# Nanobody design against a DUF2442 domain-containing protein

The starting design is a 126-residue nanobody (VHH) that sits against a DUF2442 domain-containing protein from Pseudomonadota, mainly through its CDR3 loop. The target sequence may be just one domain of that protein. All structures and binding effects described here are predicted by computation, not measured in experiments.

Target sequence: MFPDVIAVETLPDYCLLLTFANNEQKRFDMKPYLHATVFQPLKDPNIFNRAHVDYGTVAWSDDIDIAPETLYSLSV

Starting design: QVQLVESGGGLVQAGDSLRLSCAASGRTSSVNAMAWFRQAPGKEREFVAAIRLVDGRTYYADSVRGRFTISKDNAKNTVNLRMNSLKSEDTAIYYCAAMKIAFRHSGASEDLVTYWGQGTQVTVSS

Numbering is sequential along each chain and follows no antibody scheme. Binder I101, F103 and L112 cover a hydrophobic patch that includes target Y33 and F39, while binder R52, R104 and H105 meet the target's acidic E69, D54 and D65. Each step swaps binder residues in the baseline, the best design so far.

## L112->W

Binder L112 rests against target Y33, A36 and F39. With tryptophan there, the modelled interaction gets far weaker and no reliable pose emerges. The indole is probably too large for the space.

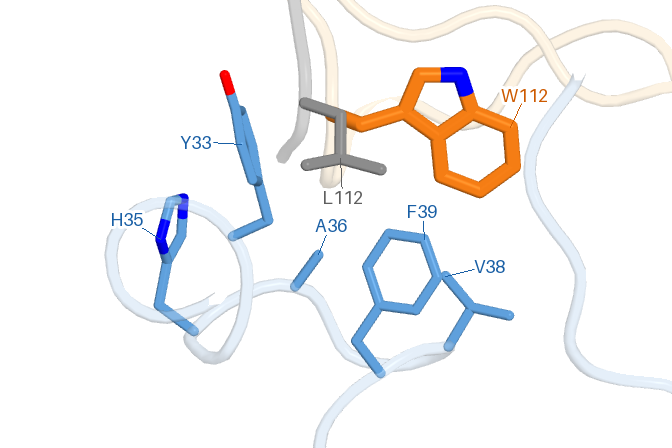
L112->W near target Y33, A36 and F39, with the old side chain gray, the new one orange and target residues blue. Throughout, dashed lines are the polar contacts of just the one model drawn; the discussion ignores those that don't recur across predictions.

## F103->L

Binder F103 lies on target V38 and F39. Leucine outperforms it in silico and enters the baseline. L103 keeps only the F39 contact, but binder I101 now reaches target I66 and T70, so the smaller side chain may let the loop settle better. The gain comes despite binder K100 loosening its hold and binder D55 approaching the like-charged target E69.

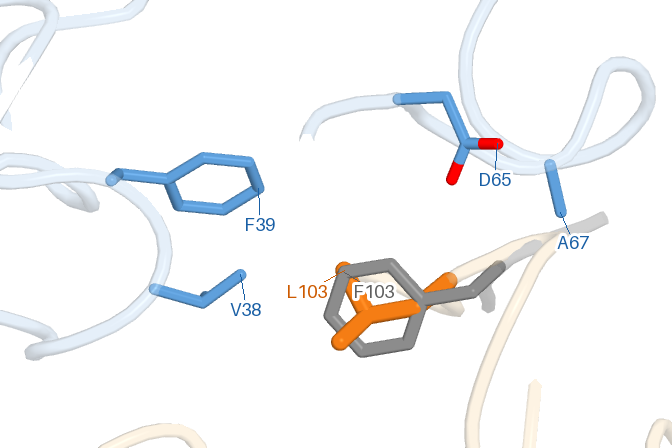
F103->L beside target V38 and F39.

## R52->N

In CDR2, binder R52 forms a salt bridge with target E69. The asparagine variant underperforms badly in silico. N52 still hydrogen-bonds to E69, which suggests that a neutral partner cannot replace the positive charge.

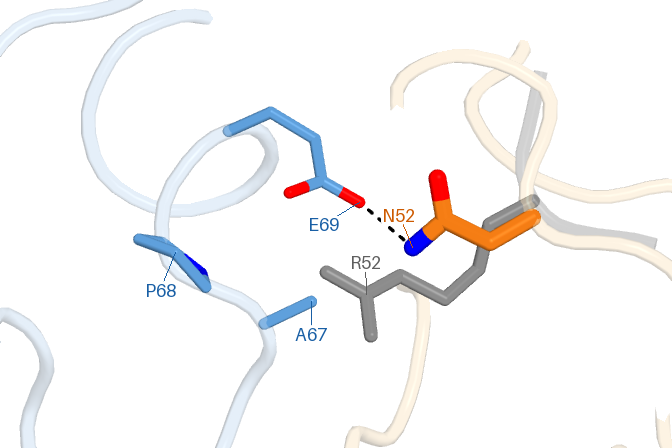
R52->N beside target E69.

## L103->V

Binder L103, which touches target F39, is shortened to valine. The modelled interaction gets weaker. V103 still meets F39, but packing is lost between binder H105 and target D65, and between binder L112 and target Y33. A short, beta-branched residue may support the loop less well.

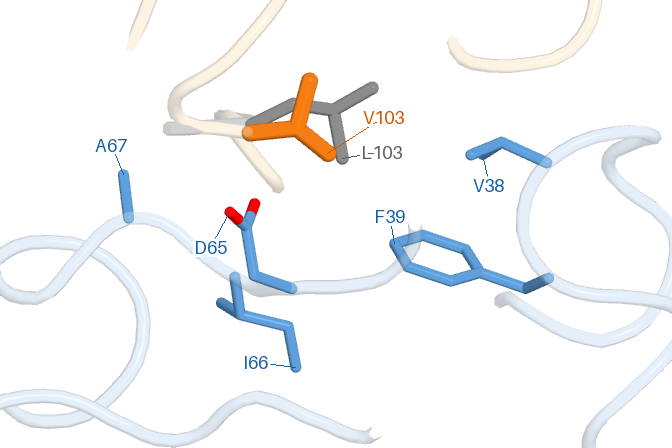
L103->V with target V38, F39 and D65.

## H105->F

Binder H105 packs against target D65 and hydrogen-bonds to it through both side chain and backbone. Phenylalanine makes the modelled interaction much weaker. It keeps the packing without the hydrogen bonds, and a large nonpolar ring probably suits this acidic loop poorly.

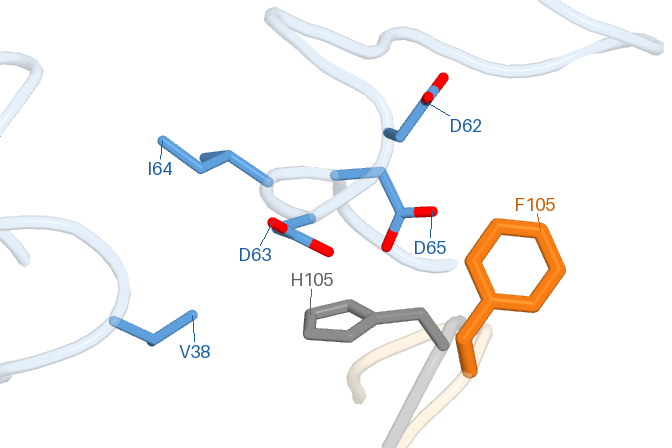
H105->F near target D62, D63 and D65.

## H105->I

The same histidine, bonded to target D65, is swapped for isoleucine. This design underperforms in silico, though less severely than the phenylalanine version. I105 lies against target D63 and D65 without hydrogen-bonding, and the added packing apparently does not make up the difference.

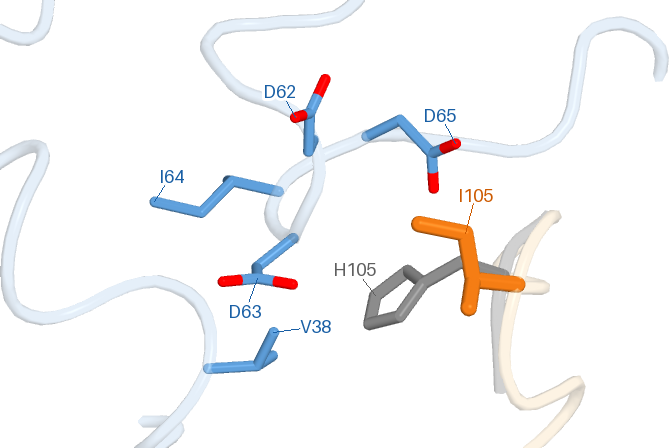
H105->I near target D63 and D65.

## D111->K

Binder D111 touches target A36 and hydrogen-bonds to target H35 through its own backbone. It also bonds to both the backbone and side chain of target T37. Lysine leaves the modelled interaction far weaker, with no dependable pose. Its long, positive side chain cannot accept hydrogen bonds as a carboxylate does, which is a likely cause.

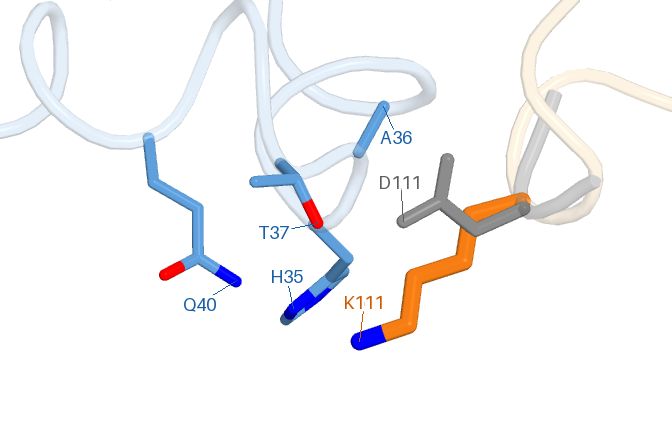
D111->K beside target H35, A36 and T37.

## I101->V

Binder I101 sits among target Y33, F39, I66 and T70. Valine performs about the same in silico, so the baseline keeps isoleucine. V101 loses I66, while binder K100 regains a backbone hydrogen bond to target T70. These small changes may cancel out.

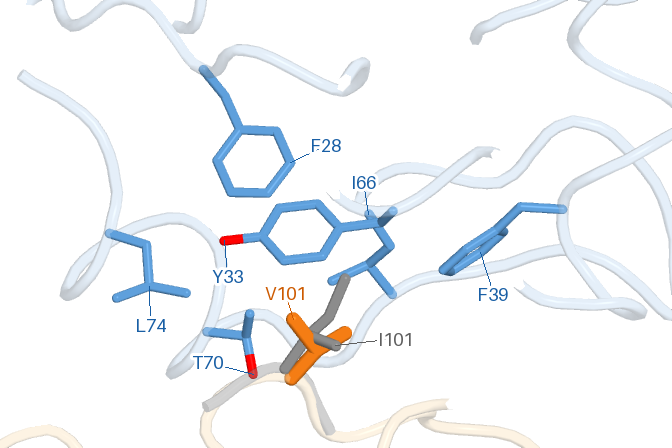
I101->V among target Y33, F39, I66 and T70.

## R52->F

This step replaces binder R52, the salt-bridge partner of target E69, with phenylalanine. The design falls far short of the baseline in silico and has no convincing pose. The ring offers the glutamate neither charge nor a hydrogen bond, which plausibly explains the drop.

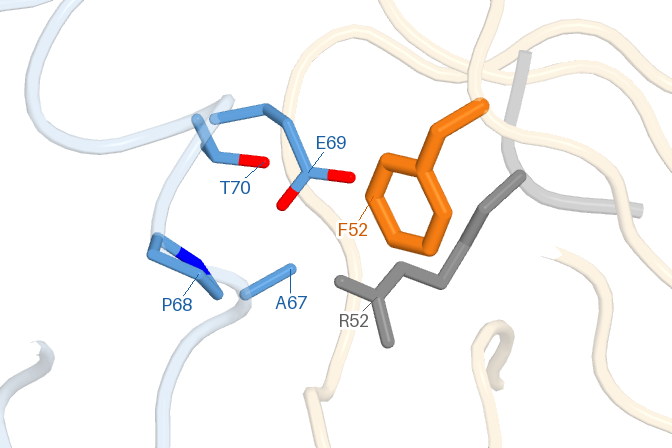
R52->F near target P68 and E69.

## N32->R, I101->A and H105->V

In the baseline, binder N32 touches target T70 and bonds to target S73, binder I101 lies in the hydrophobic patch, and binder H105 bonds to target D65. With all three swapped, the modelled interaction gets much weaker and the pose is uncertain. Lost packing at 101 and lost hydrogen bonds could both contribute, but no single swap can be blamed.

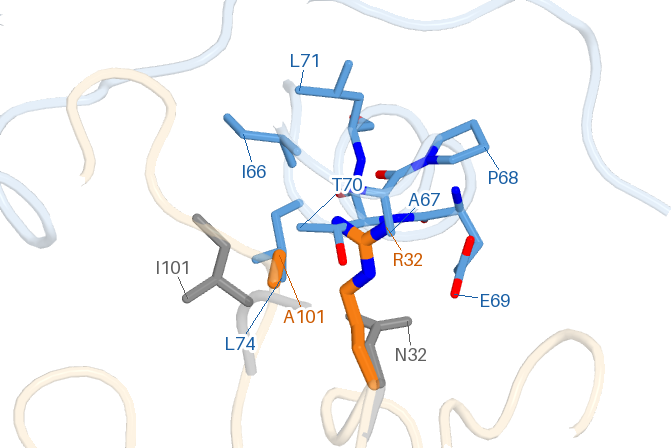
I101->A and N32->R laid onto the earlier design's pose, near target I66, E69, T70 and L74.

## L103->Q

Binder L103, resting on target F39, becomes the polar glutamine. It underperforms in silico. Q103 touches target V38 and F39 and even hydrogen-bonds to the backbone of target D63 and D65, but binder H105 and L112 lose the same packing as with valine. The new bonds may not repay the cost of burying an amide.

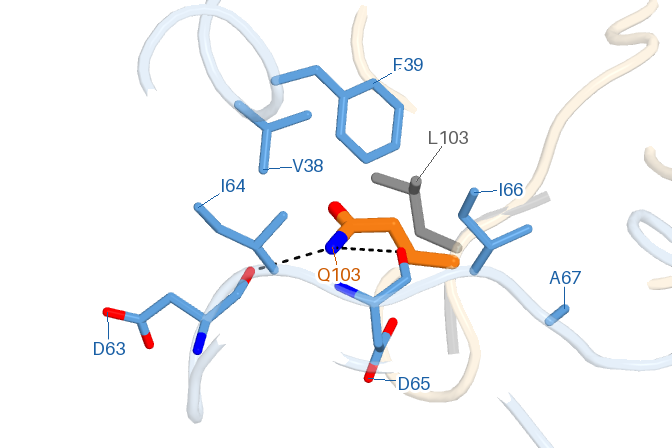
L103->Q with target V38, F39, D63 and D65.

## R104->H

Binder R104 forms salt bridges with target D54 and D65, makes backbone-involving hydrogen bonds with both, and lies on target T57. Histidine makes the modelled interaction weaker. H104 keeps T57 and the backbone bond to D65 but loses D54 and the salt bridges, probably because it is shorter and mostly uncharged.

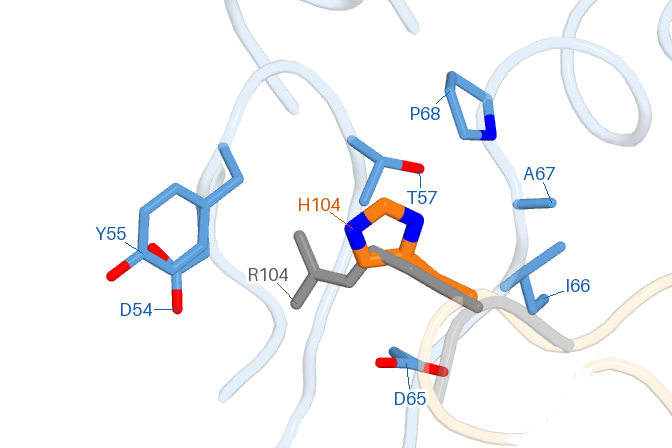
R104->H with target D54, T57 and D65.

## I101->L and H105->L

Binder I101 contacts target Y33, F39, I66 and T70, and binder H105 bonds to target D65. With leucine at both, the modelled interaction is essentially unchanged and the baseline stays. L101 keeps the same partners, while L105 touches only target D63. The histidine's bonds therefore look dispensable in this combination, although one swap could be masking the other.

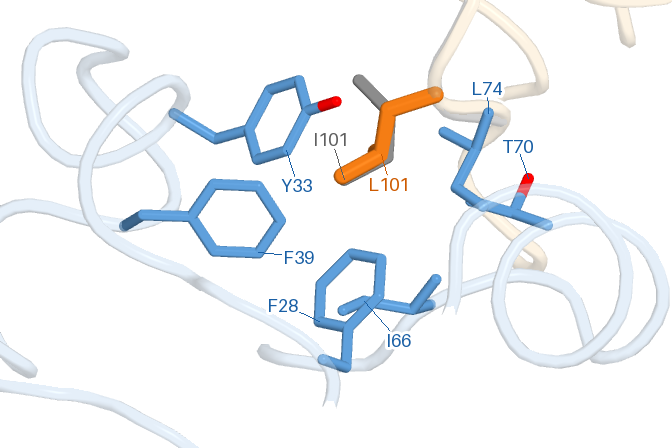
I101->L among target Y33, F39, I66 and T70.

## R52->E

This swap reverses the charge of binder R52, which pairs with target E69. The result underperforms by a wide margin in silico, and no pose can be trusted. Repulsion between the glutamates is the likely reason, consistent with the other replacements that remove the positive charge.

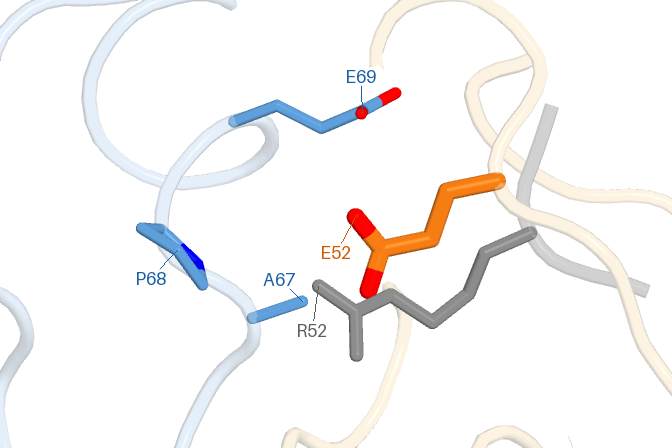
R52->E beside target E69.

## I101->F

Binder I101, against target Y33, F39, I66 and T70, grows into phenylalanine. The modelled interaction gets stronger, and F101 joins the baseline. The ring keeps those partners and also reaches target F28, apparently filling the aromatic pocket more completely. Binder D55 is no longer close to target E69, and binder H105 gives up its side-chain bond to target D65.

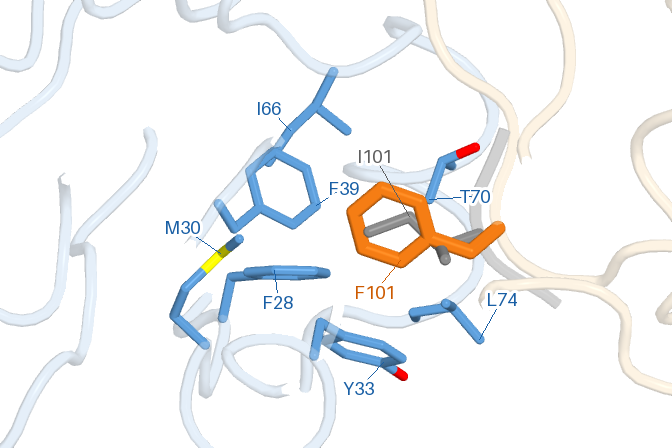
I101->F among target F28, Y33, F39, I66 and T70.

## N32->F and F101->L

Binder N32 now touches target E69 and bonds to target S73, while binder F101 reaches into the pocket as far as target F28. Together, these swaps underperform in silico. F32 spreads over target F2, E69, T70 and S73 without the hydrogen bond, and L101 does not reach F28. The shallower fit may be responsible, but the two effects are not separated.

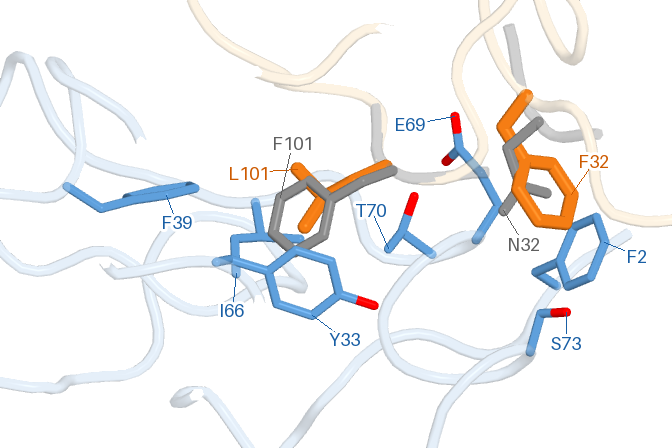
F101->L and N32->F with target F2, Y33, F39, E69 and S73.

## S29->D and N32->L

In CDR1, binder S29 has no lasting target contact, and binder N32 meets target E69 and S73. The double swap outperforms the baseline in silico and is carried forward. D29 makes no steady contact either, and L32 trades the S73 bond for packing on target E69 and T70. Binder F101 also gains target L74, and binder H105 gains target D63. Closer packing may explain the result, though neither swap can be credited alone.

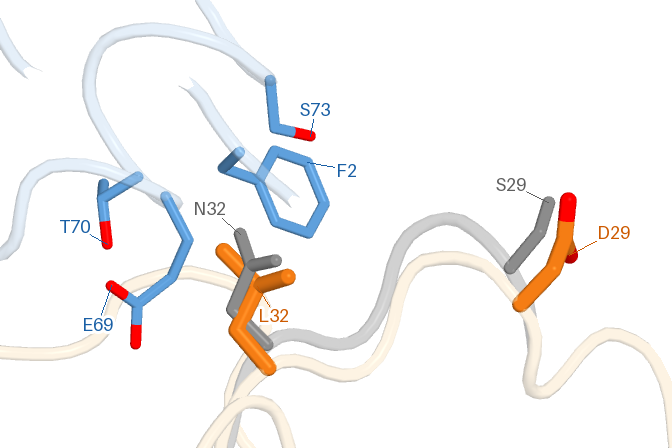
N32->L and S29->D with target F2, E69, T70 and S73.

## A33->V, M99->G and K100->P

Binder A33 and M99 make no steady contact with the target, and binder K100 only grazes target T70 and L74. With these swaps the modelled interaction gets stronger, and all three enter the baseline. P100 bonds through its backbone to T70 and rests on L74, while V33 and G99 still have no steady partner. Binder L32 shifts from target T70 to F2, and binder L112 gains packing on target F39. Proline may hold CDR3 in a suitable shape, but the other swaps could matter as much.

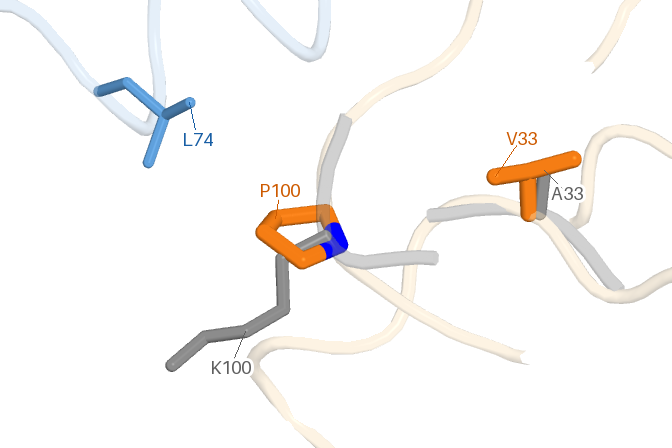
K100->P and A33->V with target L74.

## D111->S

Binder D111, still engaged with target H35, A36 and T37, is swapped for serine. The modelled interaction becomes far weaker, without a reliable pose. Lysine does similarly poorly here, so the site probably needs the carboxylate rather than just any polar group.

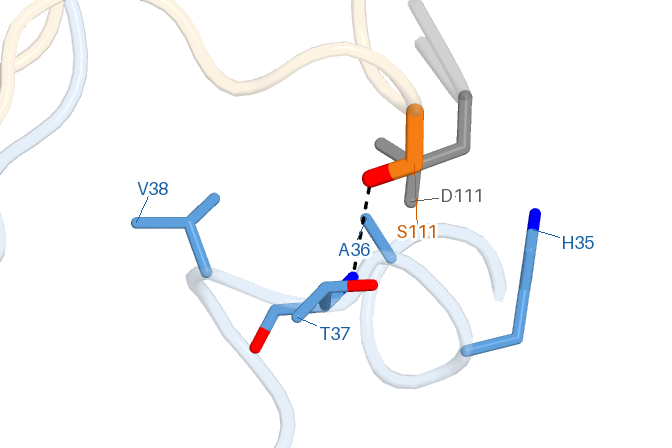
D111->S beside target H35, A36 and T37.

## The best design

The best design carries S29->D, N32->L, A33->V, M99->G, K100->P, I101->F and F103->L. It far outperforms the starting design in silico, and its interface is predicted with confidence.

Final sequence: QVQLVESGGGLVQAGDSLRLSCAASGRTDSVLVMAWFRQAPGKEREFVAAIRLVDGRTYYADSVRGRFTISKDNAKNTVNLRMNSLKSEDTAIYYCAAGPFALRHSGASEDLVTYWGQGTQVTVSS

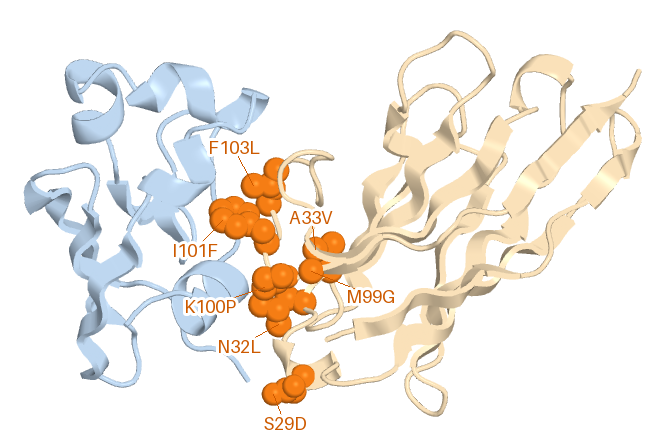
The whole final complex, with the target pale blue, the binder pale orange and the side chains that differ from the start as orange spheres.

## What this target wants

The predictions favor a hydrophobic CDR3 core with well-matched side chains. Phenylalanine at binder 101 fills the pocket of target F28, Y33, F39, I66, T70 and L74. Leucine suits binder 103 and 112, both beside target F39. Binder A102, never varied, ties the loop's backbone to target A67 and T70.

Around that core, the predictions favor charged anchors: binder R52 for target E69, binder R104 for target D54 and D65, and binder D111 for the target's H35 to T37 stretch. Histidine remains the preferred residue at binder 105, although its side-chain hydrogen bond is not essential. Binder L32 and P100 appear helpful, but only as tested alongside other swaps.

The modelled results argue against removing those charges, and against tryptophan at binder 112, phenylalanine or isoleucine at 105, and phenylalanine, valine or glutamine at 103.